Researcher: The target is a phage ABA sandwich domain-containing protein from Desulfovibrionaceae: MSELIIEDLEKQLDEFFGAELPDRALQDVNVALQVAEMVKCKGYSFQMEDLCRRSMDESMWRASFSKDGEDFYVDDARAAVAVCAAVVKALG

The starting design is a 91-residue minibinder: RRLKTILEPAPPGFSPEERRRFRRRQLARHRRLARELRSEMVVVSPEDFPPDPGEEIARALEEARREGIPEVRFLIGRRGAAVLQSFPVDQ

Backbone model:
């Protein structure tokens, strides 16, 4: 298991979106969800689910994109990171 | 931003006390998730009867359209998990 590195994700998001990438997408989940909307406009469906069913103190978000029978998902405790990493995985 | 939450009903056979504990735990979890999503939580599910999530979503979308709100977000309790869904409202 390796930690997702924010600097790497920032570079990859910049490669896909350039000037259209809103600021703070990796720090603010509401901004990350704006980026997810941009991906949905390309024909993907999107879902986000918290996988930690028993703990009140922890969360693990699964962000998923699907298109043409292919599924792309990322699990990360940080909601904005999970979304953005799923974007990179779906578009990469 | 407002996040509407639809809680799942307690399993069949739960006593009234068990149903209250189940709902309380689920609410606590959904409140924490709403904070992570930087959202104000609004509970829309009836306490004593499982809602049809589709009906609640349709109702919220119609209300949002009348109020000029462009998007409605839901946190839906399902199978012990919480699923986030976002629905745009027609302009």
């Amino acid at each position: 298991m390796s930690e997702l590195i924010i600097e790497d994700l920032e570079k990859q998001l910049d490669e896909f979106f350039g000037a259209e990438l809103p600021d703070r997408a990796l720090q603010d989940v509401n901004v990350a969800l704006q980026v997810a909307e941009m991906v949905k406009c390309k024909g993907y469906s999107f879902q986000m689910e918290d996988l930690c069913r028993r703990s009140m103190d922890e969360s693990m978000w699964r962000a998923s994109f699907s298109k043409d029978g292919e599924d792309f998902y990322v699990d990360d405790a940080r909601a904005a990171v999970a979304v953005c990493a799923a974007v990179v995985k779906a578009l990469g | 931003r407002r996040l509407k939450t639809i809680l799942e009903p307690a399993p069949p056979g739960f006593s009234p006390e068990e149903r209250r504990r189940f709902r309380r735990r689920q609410l606590a979890r959904h409140r924490r998730l709403a904070r992570e999503l930087r959202s104000e939580m609004v509970v829309v599910s009836p306490e004593d009867f499982p809602p049809d999530p589709g009906e609640e979503i349709a109702r919220a979308l119609e209300e949002a359209r009348r109020e000029g709100i462009p998007e409605v977000r839901f946190l839906i309790g399902r199978r012990g998990a919480a699923v986030l869904q976002s629905f745009p409202v027609d302009q």

Where do they meet?

Modeller: Every structure and binding outcome here comes from computation, not from measurement. The binder's strand 4 pairs with the target strand carrying Met48 and Asp50. The binder's helix 1 lies across target Trp61 and beside the target loop from Cys52 to Ser59. On the target's helical side, Val29, Asn30, Leu33, Glu37 and Lys40 line the site.

Researcher: The first step combines E36T, R73H and L84A. What happens?

Modeller: Predicted binding is weaker. In the starting design, Glu36 hydrogen-bonds to target Ser59 and Trp61, Arg73 to target Asn30, and Leu84 rests against target Leu33 and Met48. The shorter replacements may not reach these partners, but the variant cannot be placed reliably, and no single mutation can be blamed.

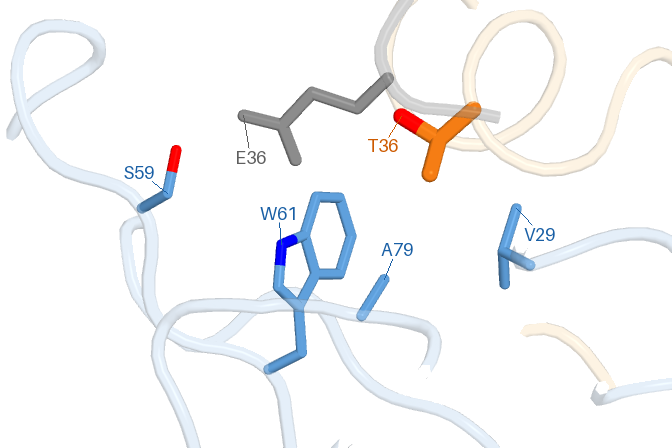
E36T near target Val29, Ser59, Trp61 and Ala79, with the old side chain gray, the new one orange and target residues blue. Dashes in these pictures mark polar contacts in a single prediction; the text goes by what most predictions agree on, which may be fewer bonds.

Researcher: What about L37F, in helix 1?

Modeller: It makes predicted binding much stronger, and becomes the running best. Like the leucine, Phe37 contacts target Val29 and Trp61 and hydrogen-bonds through its backbone to target Asn30, but it also reaches target Leu33. The ring probably fills this hydrophobic patch more fully, although binder Arg29 loses its salt bridge to target Asp50.

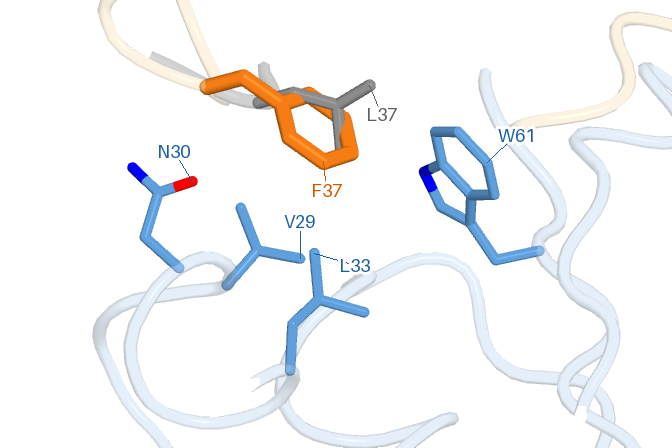
L37F with target Val29, Asn30, Leu33 and Trp61.

Researcher: With Phe37 in place, how does R73Q fare?

Modeller: Predicted binding is far weaker. From strand 3, Arg73 hydrogen-bonds to target Asn30, whereas glutamine only grazes target Leu33. Binder Leu84 also loses its contact with that leucine. Glutamine can form hydrogen bonds, but it may be too short to do so here.

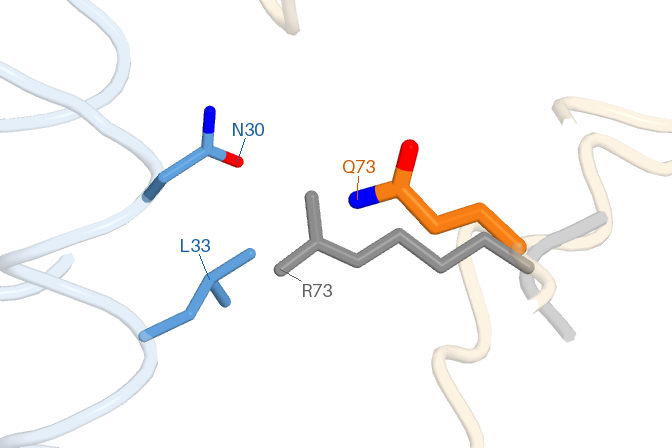
R73Q beside target Asn30 and Leu33.

Researcher: And R29Y, in helix 1?

Modeller: Much weaker binding is predicted. Arg29 lies against Cys52 and Met56 in the target loop. Tyrosine leaves these to touch and hydrogen-bond with target Asp50, an exchange that apparently does not pay.

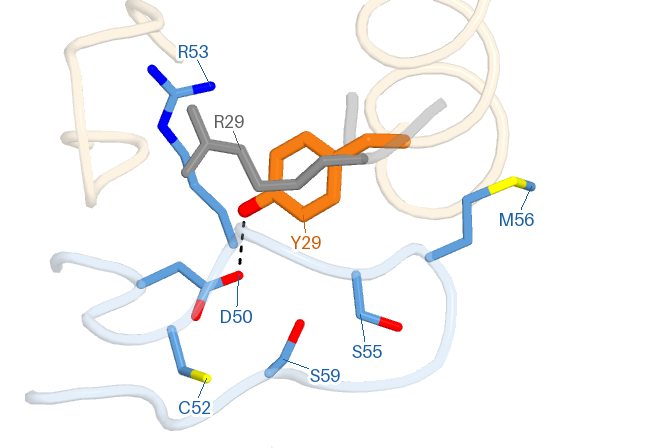
R29Y with target Asp50, Cys52 and Met56.

Researcher: What comes of A81S, S86T and P88A together on strand 4?

Modeller: Predicted binding is stronger, and all three join Phe37 in the running best. Ala81 leaned on target Leu51, while Ser81 hydrogen-bonds to the backbone of target Asp50. Ser86 had no stable partner, while Thr86 hydrogen-bonds to target Glu37 and Lys40. Ala88 just brushes target Glu37, where proline made no lasting contact. The new polar bonds plausibly secure the strand, but this step does not separate the contributions.

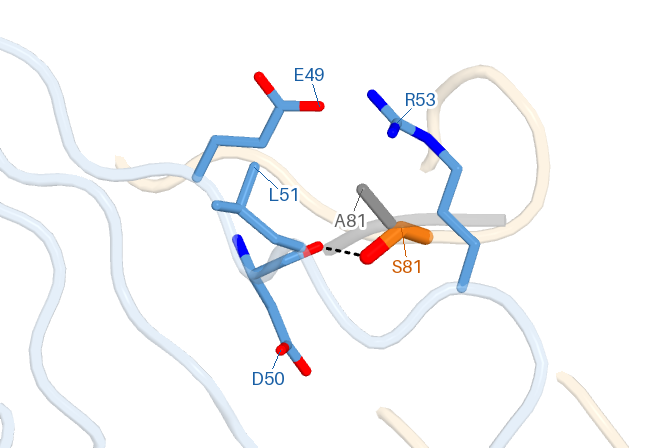
A81S among target Glu49, Asp50, Leu51 and Arg53.

Researcher: How does R29Y behave in this background?

Modeller: It comes out weaker in predicted binding. Tyrosine keeps the arginine's contact with target Met56, adds target Cys52 and hydrogen-bonds to target Asp50. Elsewhere, binder Arg32 parts from target Asp57, and binder Val83 from target Gln47. Both tyrosine results suggest that a flexible, positive side chain better suits the area around Asp50.

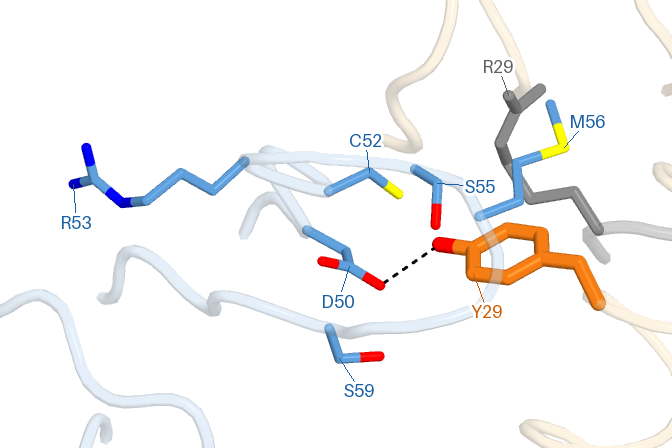
R29Y against target Asp50 and loop residues including Cys52 and Met56.

Researcher: What does S81E do?

Modeller: Predicted binding becomes far weaker. The serine's hydrogen bond to the target Asp50 backbone disappears. Glutamate touches target Leu51 but brings its negative charge close to target Glu49, so repulsion probably adds to the loss.

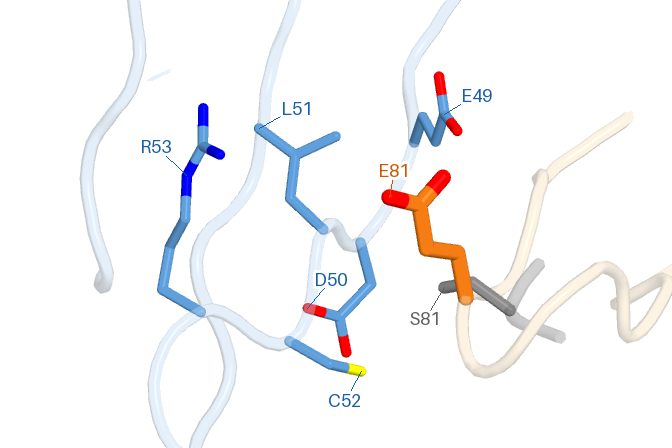
S81E near target Glu49, Asp50 and Leu51.

Researcher: And R25W, in helix 1?

Modeller: The prediction is for much weaker binding. Arg25 only skims target Met56, while tryptophan lies against target Arg54 and Met56 and hydrogen-bonds to the backbone of that arginine. These added contacts do not explain the drop.

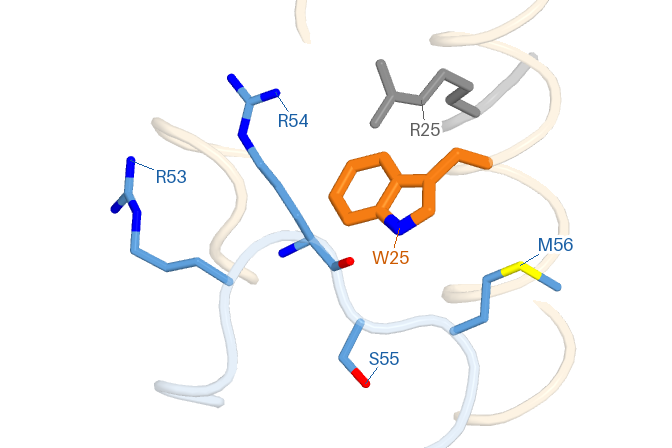
R25W beside the target loop from Arg53 to Met56.

Researcher: How does R73M compare with the running best?

Modeller: Its predicted binding is weaker. Arg73 hydrogen-bonds to target Asn30 and rests on target Leu33. Methionine is long and flexible but has no side-chain hydrogen-bond donor, and it hardly meets the leucine. The arginine's polar tip seems to matter.

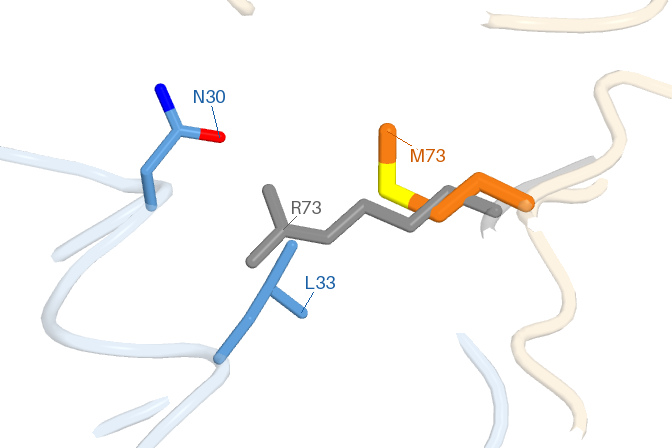
R73M with target Asn30 and Leu33.

Researcher: What about L33R, on the binder's helix 1?

Modeller: Binding is predicted to be far weaker. Binder Leu33 sits against target Trp61. Arginine keeps that contact and adds a salt bridge to target Asp50, while binder Arg32 loses touch with target Asp57. Partly burying a charge beside the tryptophan may cost more than the salt bridge returns.

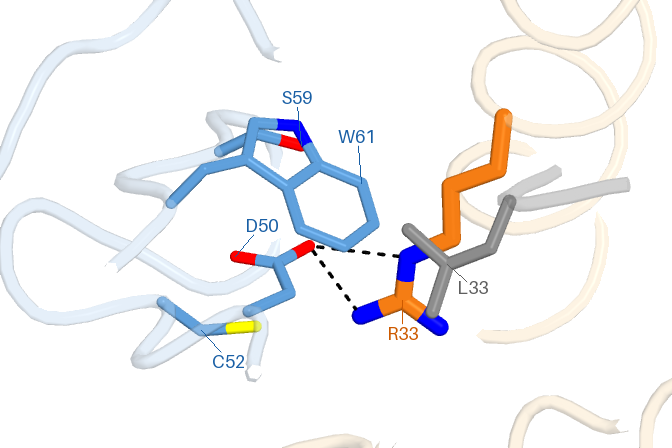
L33R near target Asp50, Cys52, Ser59 and Trp61.

Researcher: F37L restores the original leucine. What follows?

Modeller: Predicted binding is stronger, so the running best now has Leu37 with the three strand 4 mutations. Phe37 touched target Val29, Leu33, Met48 and Trp61 and made a backbone hydrogen bond to target Asn30; leucine keeps only Trp61. However, binder Arg29 gains hydrogen bonds to the backbone of target Cys52 and Ser55, plus contact with target Arg54. Since phenylalanine was favored earlier, the preference seems to depend on context. With the altered strand, leucine may let the helix settle toward the loop.

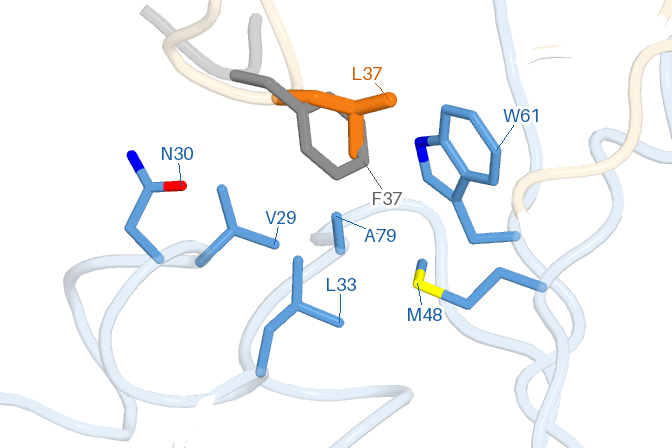
F37L among target Val29, Leu33, Met48 and Trp61.

Researcher: What is the effect of R73G?

Modeller: Far weaker predicted binding. Glycine has no side chain to bond with target Asn30 or cover target Leu33, and its flexibility may also loosen strand 3. Binder Arg32 shifts too, gaining a salt bridge to target Asp50 but losing target Ser55 and Asp57.

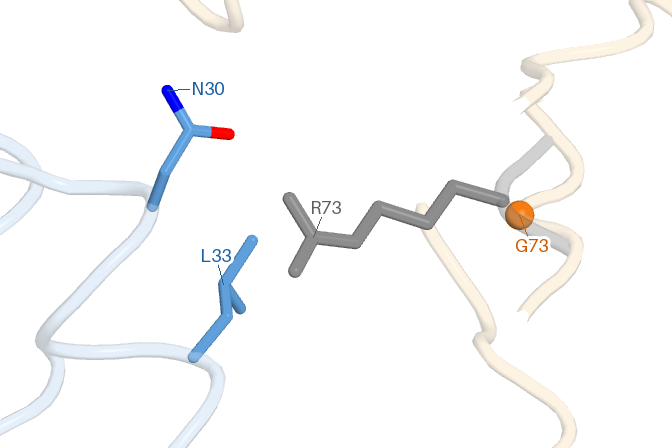
R73G opposite target Asn30 and Leu33.

Researcher: And R1I, at the binder's amino terminus?

Modeller: This step leaves predicted binding much weaker. Arg1 scarcely reaches target Asn30, and isoleucine sits more firmly against it, so the local contact offers no explanation. The cost may lie farther away, where binder Arg29 and Gly80 lose their hold on target Arg54, and binder Arg32 no longer lies against target Glu58.

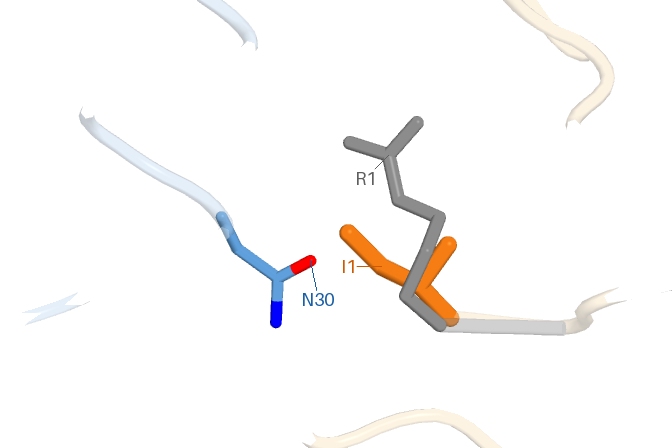
R1I next to target Asn30.

Researcher: How do R32Q, L33S and R38H fare together?

Modeller: Predicted binding is much weaker. In the running best, Arg32 hydrogen-bonds to the backbone of target Ser55, Met56 and Glu58, binder Leu33 covers target Asp50 and Trp61, and Arg38 lies against target Asp28 and Val29. The variant has no dependable modelled position. Losing both the loop bonds and the hydrophobic cover is a plausible cause, but each mutation's share is unknown.

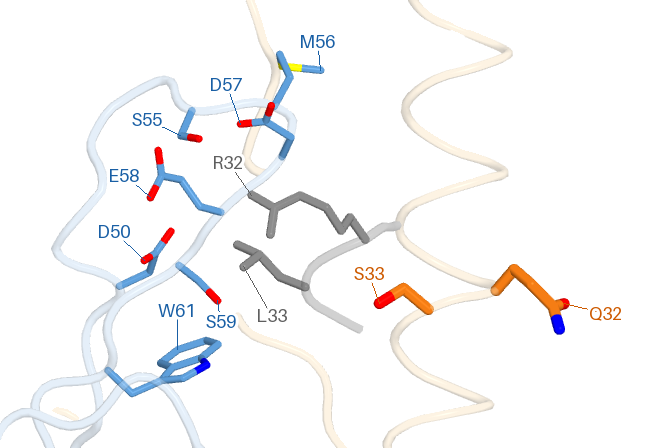
R32Q and L33S, laid onto the earlier design's pose, with target Asp50, Ser55 to Ser59, and Trp61.

Researcher: What about L84V, on strand 4?

Modeller: It gives far weaker predicted binding. Valine keeps the backbone pairing and contact with target Met48, but touches target Trp61 in place of target Leu33. Binder Thr86 also loses its hydrogen bond to target Glu37 and its backbone bond to target Lys40. Leucine's extra reach may keep this stretch seated against the target helix.

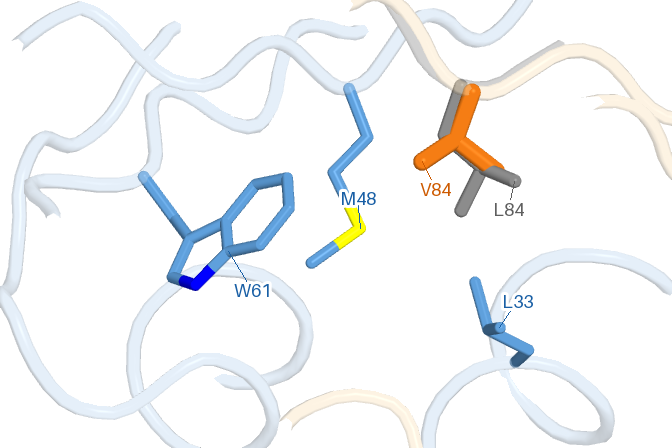
L84V with target Leu33, Met48 and Trp61.

Researcher: And the combination of R25Q, R32E and E71I?

Modeller: Much weaker binding is expected. Beforehand, Arg25 grazes target Met56, Arg32 bonds to the target loop's backbone, and Glu71 sits by the like-charged target Glu37. The variant's placement is too uncertain to give new contacts. Glutamate at 32 cannot donate arginine's hydrogen bonds and might repel target Asp57 and Glu58, though its effect is not isolated.

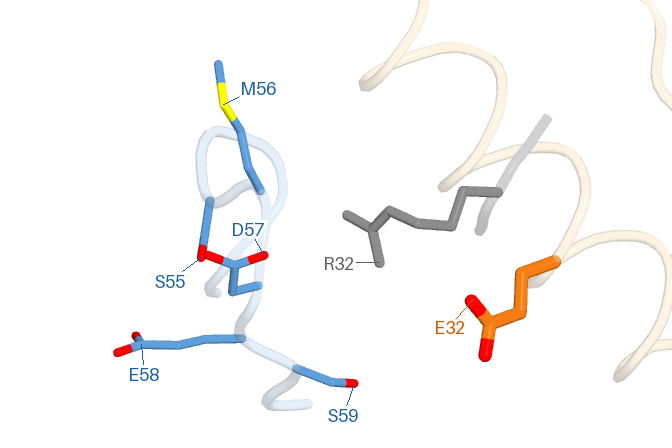
R32E beside the target loop from Ser55 to Ser59.

Researcher: T86S returns that position to serine. What is the result?

Modeller: Predicted binding is far weaker. Serine retains the hydrogen bond to target Glu37 and the backbone bond to target Lys40, but loses the side-chain bond to that lysine. Threonine's branched shape favors strands and may orient the hydroxyl. This step isolates Thr86 as a contributor in the running best.

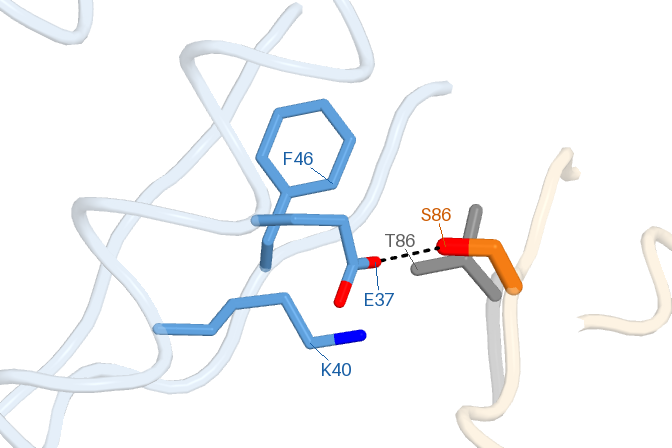
T86S near target Glu37, Lys40 and Phe46.

Researcher: What does A82T do on the same strand?

Modeller: It makes binding much weaker in the prediction. Both residues pair backbone to backbone with target Asp50, so that contact does not explain it. Binder Arg38 loses target Val29 and Asn30, and binder Arg29 loses target Arg54, hinting that the added bulk shifts the binder.

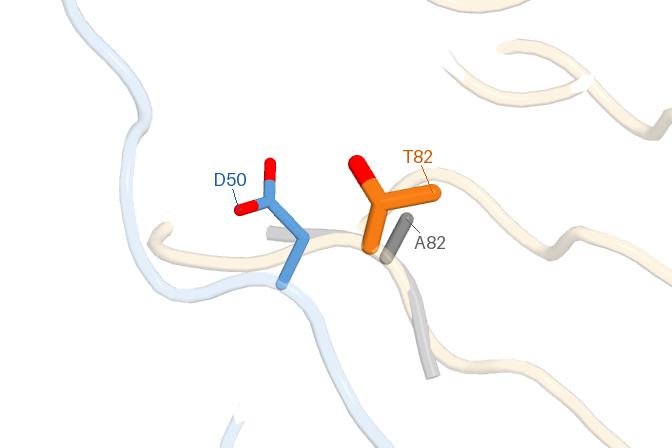
A82T opposite target Asp50.

Researcher: And T86Q?

Modeller: Predicted binding is weaker. Threonine's hydrogen bonds to target Glu37 and Lys40 give way to glancing contacts with those residues and target Leu33. Glutamine probably holds its polar group too far from the strand.

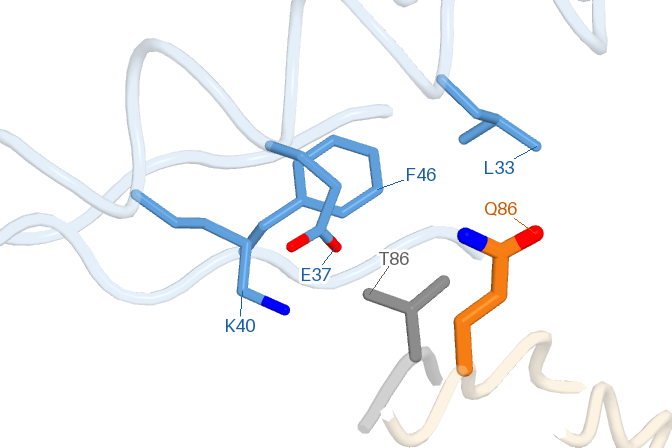
T86Q with target Leu33, Glu37, Lys40 and Phe46.

Researcher: Which design is best overall?

Modeller: The one carrying A81S, S86T and P88A, with position 37 back at leucine. Its predicted binding is much stronger than the starting design's, and its interface is modelled with confidence. Its sequence is: RRLKTILEPAPPGFSPEERRRFRRRQLARHRRLARELRSEMVVVSPEDFPPDPGEEIARALEEARREGIPEVRFLIGRRGSAVLQTFAVDQ

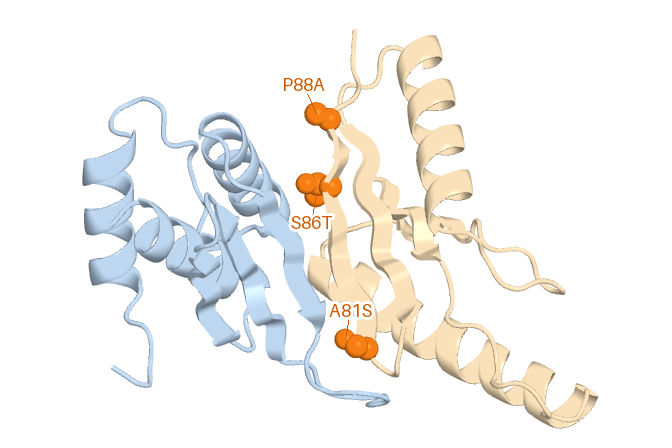
The final complex, with the target pale blue, the binder pale orange and side chains that differ from the start as orange spheres.

Researcher: What does this target want from a binder?

Modeller: The predictions favor a strand paired with target Met48 and Asp50. Along it, they prefer a small alanine at 82, a leucine at 84 that reaches target Leu33, and a threonine at 86 for target Glu37 and Lys40. Serine fits at 81, though neither its benefit nor that of Ala88 is established alone.

On the helix, they favor arginines at 29 and 32 to bond with the target loop's backbone, and hydrophobic residues at 33 and 37 against target Trp61, with the best size at 37 depending on the rest of the design. Binder Glu36 adds hydrogen bonds to target Ser59 and Trp61, although it, like Arg32, changes only in combined steps. At 73, arginine's length and polar tip suit target Asn30.

They disfavor a negative charge at 81 beside target Glu49, arginine at 33, tyrosine at 29, tryptophan at 25, isoleucine at 1, and even modest changes of shape at 82, 84 and 86. An added contact often comes with weaker predicted binding, so each mutation is best judged across the whole interface.